Sequence changes in an antibody Fv modelled against bacterial ferrous iron transport protein A

Target, ferrous iron transport protein A: MKQNDAQKKTITLEDLQPGDEAIISGYSEEIADELRLLEMGLIIGSAVRMIRRAPLGDPLQIRIRGFDLSLRRNVARGILATPTPLK

Starting heavy (HC) and light (LC) variable domains, each numbered sequentially: VH: EVKLEESGGGLVQPGGSMKLSCVASGIIFSKFFVSWVRQSPEKGLEWVAEIEPDMFAYATHYAASVKGRFTISRDDSKSSVYLQMNNLRPEDTGIYYCTTTSDKKGISSYWGQGTSLTVSS VL: DIVLTQSPASLAVSLGQRATISCRASESLRGPLFNYLNWFQQRPGQPPKLLIYAASKLASGVPARFSGSGSGTDFSLNIHPMEEDDTAMYFCQQLYNYPRTFGGGTKLEIK

Computed backbone of the complex, before any changes:
Amino acid sequence: MKQNDAQKKTITLEDLQPGDEAIISGYSEEIADELRLLEMGLIIGSAVRMIRRAPLGDPLQIRIRGFDLSLRRNVARGILATPTPLK
Amino acid sequence: EVKLEESGGGLVQPGGSMKLSCVASGIIFSKFFVSWVRQSPEKGLEWVAEIEPDMFAYATHYAASVKGRFTISRDDSKSSVYLQMNNLRPEDTGIYYCTTTSDKKGISSYWGQGTSLTVSS
Amino acid sequence: DIVLTQSPASLAVSLGQRATISCRASESLRGPLFNYLNWFQQRPGQPPKLLIYAASKLASGVPARFSGSGSGTDFSLNIHPMEEDDTAMYFCQQLYNYPRTFGGGTKLEIK
């Protein structure tokens, strides 16, 4: 990718707004070996879509592999992603 | 060593209520998906309900046959899961196991010894 | 709901020979990383015990004579060589979607 993609920075799932899409790119050290993430399809390379937040901002509801998943905010903060507006 | 111990089963009349409990040791309970699975000669193994770990906001799921009548809950500070069963039917008769489905070192499935529930008039 | 169909319902195998049990799913169980299919052994009077997870991965403490194979909708459990302690019921389970479902079971005995 050329310099024009420099704006596509690593973010976390917590940073997504409703309707945003992203590709999982990594995990923080705190959750790096959590096999529960793998069971729900939260693996590197998976596409996710942010659906909504609860009124107090926690949990977040995301869509992955065609199903919705609720994540605690601190977990979403540990899942790294690259925004992908469907290039 | 991992232990899951169910309790609370017994004999109850149709329409009655019962609460099952399961206490876990030897695992970091808060990180596990926890389920109730029942077994009878007529239906074999039947998944009943599941509660997800705190990281997934304790989301709950139910078999269609028990939805609206059963409520699964957990208390991670006590390493415990519960199944409140209301409006019991003879078809709910069976051995109820609590079971887990995941841990940090791989997919794991631990099961208790089961507690017997009989729903009969 | 995803239906799991096991075959055969009952199987008798001579000591030392190969036992093969099949599980067919009504929908694909293939996920991004693995197939969401487990195999369990249940001896009389005991709860089920995990043998194989992710269709083919051996659970901790399970002897290497147990193996699993298959993907998508068709899966098999193999036991070779058959030993006396392997007399039990065997069940497959899918974890691909809710509700979780089990196969109907296969009774395995020494011939």

Every structure and outcome here reflects how a predictive model sees the interface, and none comes from an experiment.

1. LC Phe34Tyr/Leu95Lys is predicted to boost binding greatly over the starting design and becomes the incumbent. Neither original residue holds a steady contact. Tyr34 now grazes target Leu35 and Glu39, while Lys95 has no consistent partner in this model. Such sparse contacts do not explain the gain, and neither change can be credited alone.

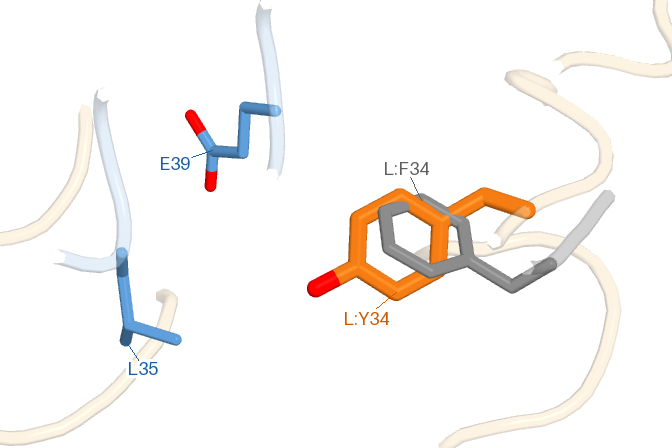
LC Phe34Tyr beside target Leu35 and Glu39, with the old side chain gray, the new one orange and target residues blue. Dashes in these pictures mark polar contacts in a single prediction; the text follows the consensus of the predictions, so the two can differ.

2. HC Ala59Gly is strongly favored by the calculation and is carried forward. Neither residue contacts the target steadily, so the effect is probably indirect, perhaps through glycine's backbone freedom in CDR-H2. HC Phe56, HC Ser102 and LC Pro32 gain packing against target Leu42, Glu39 and Gly45, respectively, while LC Leu33 leaves target Ile43.

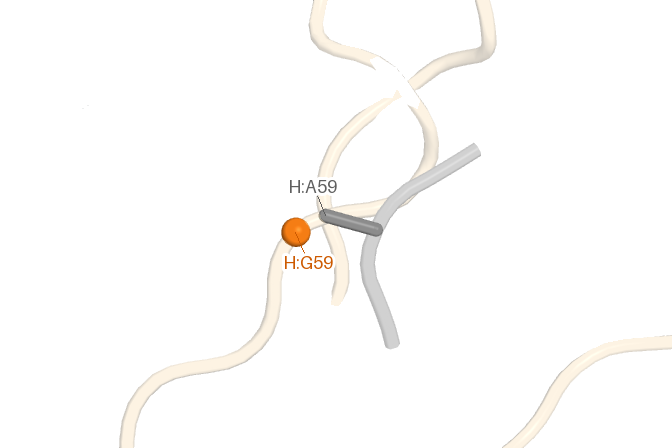
HC Ala59Gly, with no target residue near enough to draw.

3. HC Pro53Thr comes out behind in the prediction and is discarded. Both residues only brush target Arg36. However, HC Met55 loses its packing on target Arg36 and Leu37, and HC Phe56 also leaves Leu37, although HC Asp103 gains target Leu35. The rigid proline may hold CDR-H2 in a shape that seats its hydrophobic residues.

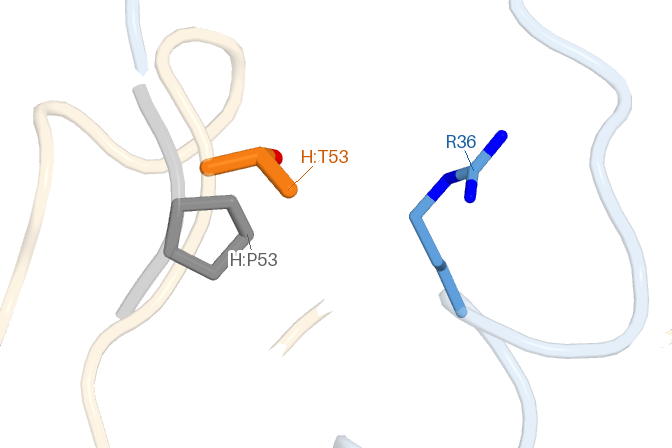
HC Pro53Thr near target Arg36.

4. LC Lys95Ser is predicted to diminish binding sharply, so lysine stays. In the incumbent, this CDR-L3 lysine now forms a salt bridge with target Glu39. Serine, short and uncharged, merely skims target Glu39 and Arg65, and HC Ser102 also loses its hydrogen bond and packing with Glu39. The charge pair appears to anchor this region.

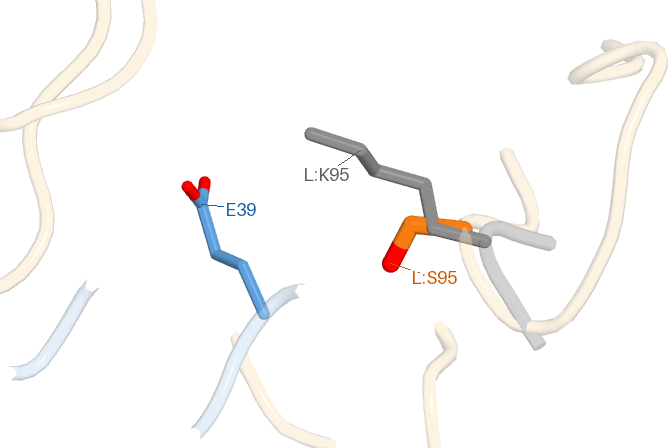
LC Lys95Ser beside target Glu39.

5. HC Glu52Leu is expected to help, and this candidate becomes the incumbent. The CDR-H2 glutamate lies at the fringe of target Met40, Leu69 and Ser70, whereas leucine packs against Met40. A nonpolar side chain plausibly suits this largely hydrophobic patch better than a carboxylate, even though HC Ser102 stops packing on target Glu39.

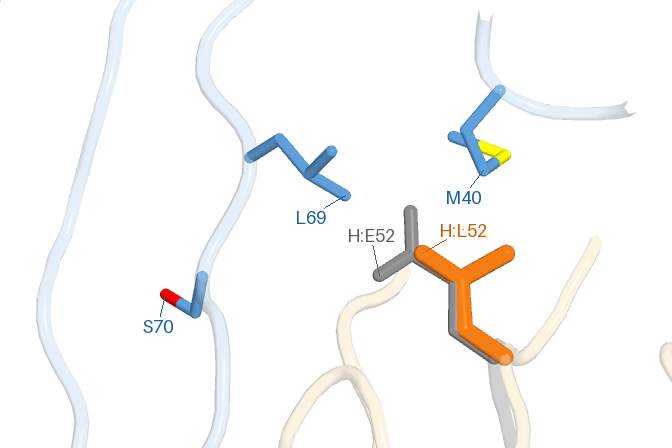
HC Glu52Leu with target Met40, Leu69 and Ser70.

6. HC Tyr58Ile is disfavored by the calculation and is not kept. Tyrosine lightly touches target Arg72, while isoleucine has no steady contact. LC Tyr36 gains packing on target Glu39, but HC Asp54 loses its salt bridge to Arg72 and HC Phe56 leaves target Leu42. The ring may therefore support neighboring CDR-H2 contacts.

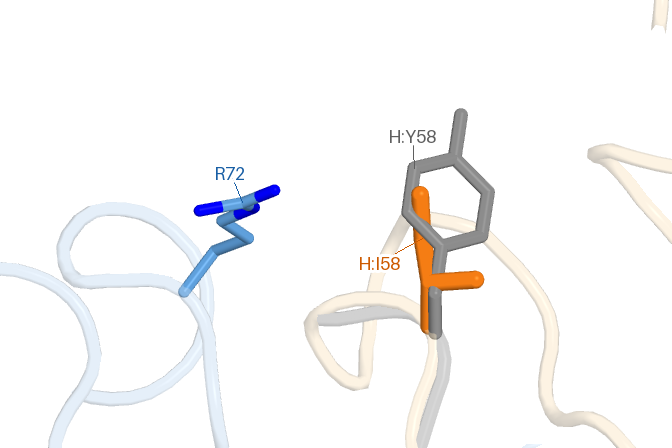
HC Tyr58Ile near target Arg72.

7. LC Tyr36Arg is expected to hurt, and the incumbent stands. The CDR-L1 tyrosine hydrogen-bonds to the backbone of target Leu38 and both bonds to and packs against target Arg65. Arginine keeps the Leu38 bond and adds a backbone bond, packing and a salt bridge at target Glu39, but abandons Arg65. LC Leu33 gains target Leu38, while LC Pro32 loses target Gly45. A second cation at Glu39 apparently cannot replace the ring against Arg65.

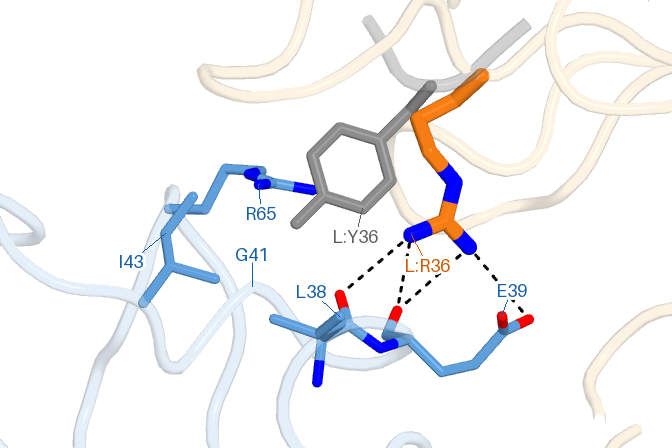
LC Tyr36Arg among target Leu38, Glu39, Gly41, Ile43 and Arg65.

8. HC Lys105Arg leaves predicted binding about the same and is not adopted. Lysine just reaches target Leu35, and arginine finds no steady partner, consistent with a peripheral CDR-H3 position.

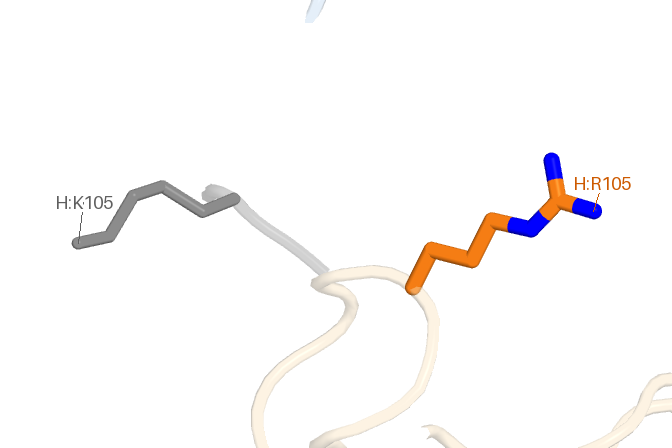
HC Lys105Arg, with the old binder laid onto the new pose and no target residue near enough to draw.

9. HC Ile107Val comes out level in the prediction, so isoleucine remains. The shorter valine gives up packing against target Leu35, suggesting that this CDR-H3 contact contributes little.

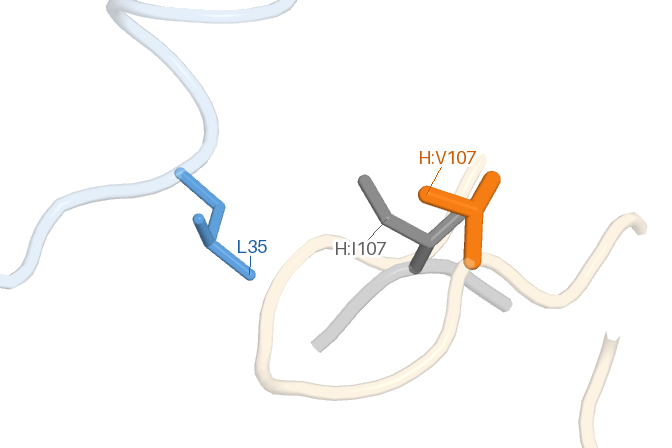
HC Ile107Val beside target Leu35.

10. HC Leu52Thr/Ile107Leu is predicted to diminish binding and is set aside. Thr52 loses the packing on target Met40, and Leu107 loses that on target Leu35. Since candidate 9 sheds the Leu35 contact without evident cost, position 52 is the likelier cause, though the changes are not separated.

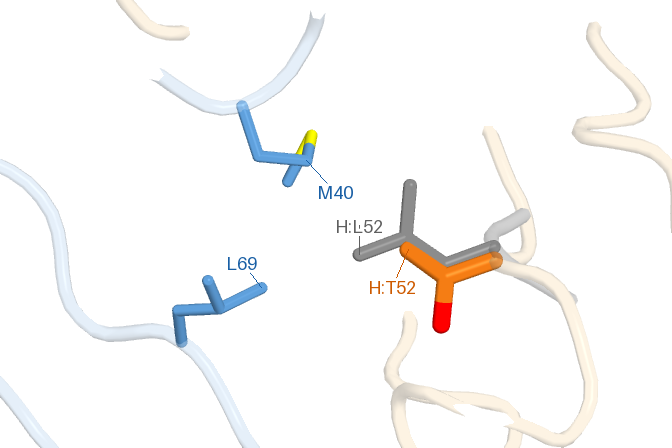
HC Leu52Thr near target Met40 and Leu69.

11. HC Phe56Tyr with LC Tyr98Phe falls behind in the prediction, and neither is retained. HC Phe56 packs against target Arg36, Leu37, Met40, Leu42, Leu69 and Leu71. Tyrosine adds a hydrogen bond to the Arg36 backbone but loses Leu37, while HC Met55 leaves target Glu34. Either ring at LC position 98 packs on target Met40 and Phe67. A hydroxyl may fit poorly in the hydrophobic pocket around HC position 56, but the LC change could also contribute.

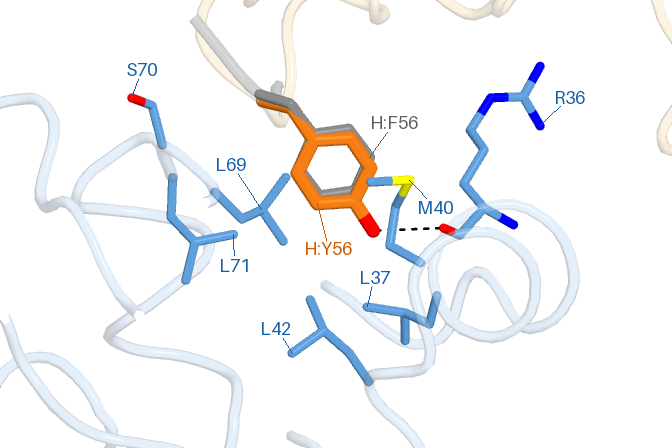
HC Phe56Tyr among target Arg36, Leu37, Met40, Leu42, Leu69, Ser70 and Leu71.

12. HC Asp54His is expected to make little difference, and aspartate stays. Its backbone hydrogen bond and salt bridge with target Arg72 give way to a histidine hydrogen bond with the same residue. A polar partner seems sufficient, so the lost salt bridge may not by itself explain candidate 6.

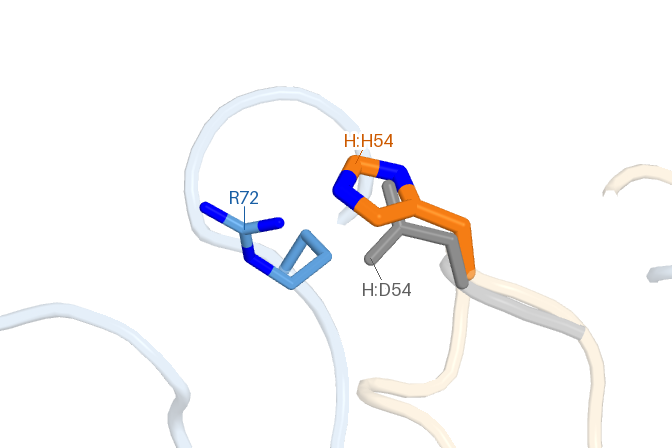
HC Asp54His beside target Arg72.

13. The calculation disfavors HC Asp103Gln with LC Tyr36Gly, and the incumbent holds. HC Gln103 packs on target Arg36, where aspartate only grazes Leu35 and Arg36. LC Gly36 forfeits all the tyrosine's contacts with target Leu38 and Arg65. That loss is a plausible cause, echoing candidate 7, but is not isolated here.

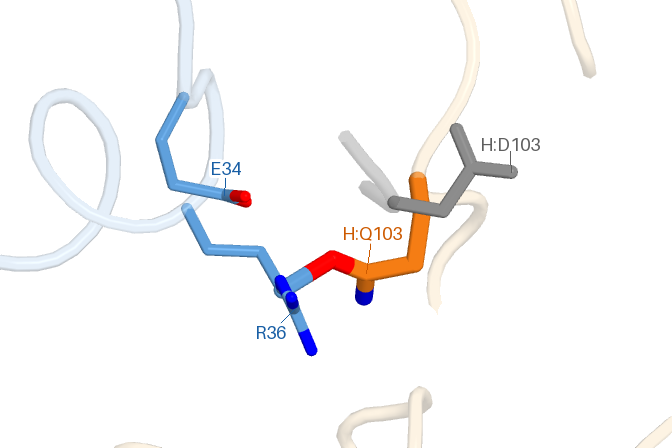
HC Asp103Gln near target Glu34 and Arg36.

14. HC Lys31Glu with LC Arg100Met has little effect on predicted binding and is not carried forward. HC position 31 bonds to target Arg36 through its own backbone, which may explain the tolerated charge reversal. LC Met100 loses arginine's faint contacts with target Glu39 and Met40, while LC Asn97 gains packing on target Gly66.

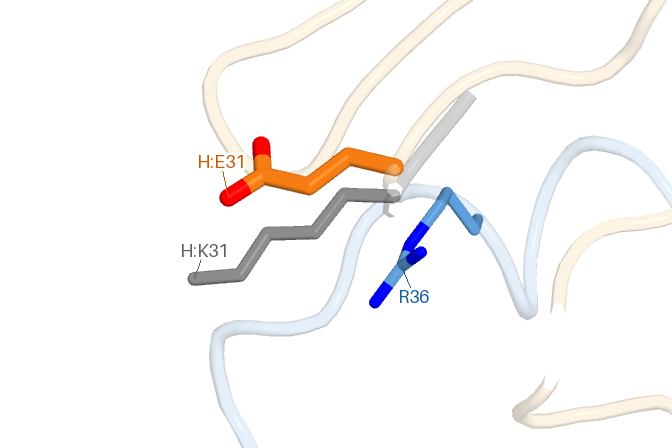
HC Lys31Glu beside target Arg36.

15. LC Gly31Asp is neither favored nor disfavored by the calculation, so glycine remains. Where glycine only brushes target Arg65, aspartate forms a salt bridge with it and packs on target Ile43. LC Tyr36 gains packing on target Leu38, but LC Pro32 loses Ile43. The added contacts bring no evident benefit, perhaps because desolvating the charges offsets them.

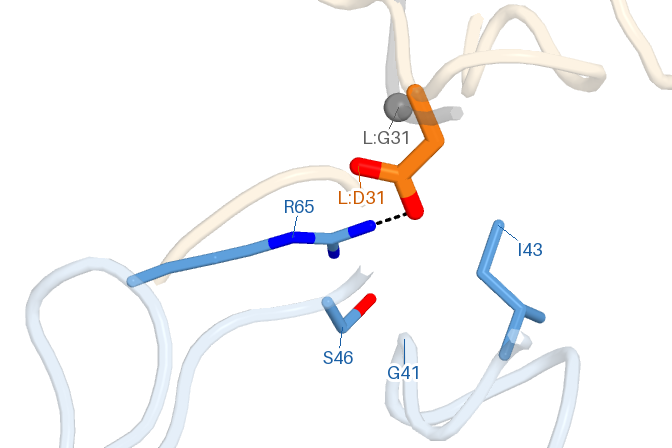
LC Gly31Asp with target Gly41, Ile43, Ser46 and Arg65.

The best design overall is candidate 5, carrying HC Glu52Leu/Ala59Gly and LC Phe34Tyr/Leu95Lys. It has a confidently modelled interface and is predicted to bind far better than the starting design.

Final sequence: VH: EVKLEESGGGLVQPGGSMKLSCVASGIIFSKFFVSWVRQSPEKGLEWVAEILPDMFAYGTHYAASVKGRFTISRDDSKSSVYLQMNNLRPEDTGIYYCTTTSDKKGISSYWGQGTSLTVSS VL: DIVLTQSPASLAVSLGQRATISCRASESLRGPLYNYLNWFQQRPGQPPKLLIYAASKLASGVPARFSGSGSGTDFSLNIHPMEEDDTAMYFCQQKYNYPRTFGGGTKLEIK

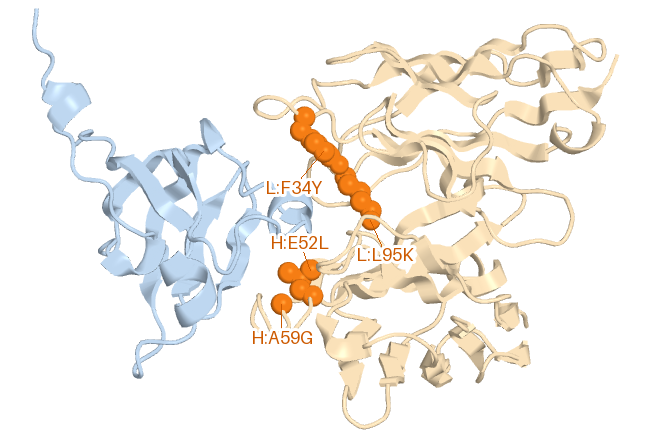
The whole final complex, with the target pale blue, the binder pale orange and side chains that differ from the start as orange spheres.

Against this target, the predictions favor nonpolar CDR-H2 side chains on the patch around target Leu37, Met40, Leu42, Leu69 and Leu71, with leucine at HC 52, methionine at HC 55 and phenylalanine at HC 56. HC Pro53, Tyr58 and Gly59 appear to support that fit. They also favor lysine at LC 95 opposite target Glu39, and tyrosine at LC 36 spanning the target's Leu38 backbone and Arg65. In the final model, LC Tyr34 packs on target Leu38 and LC Tyr98 on target Met40 and Phe67, while target Arg72 accepts aspartate or histidine at HC 54.

The predictions argue against shortening LC Lys95 to serine, removing the ring at LC 36, replacing the supporting CDR-H2 residues, or placing polar groups at HC 52 and, less certainly, HC 56. Extra salt bridges are not reliably rewarded, and the changes tried at HC 31, 105 and LC 31, 100, like valine at HC 107, offer no predicted gain.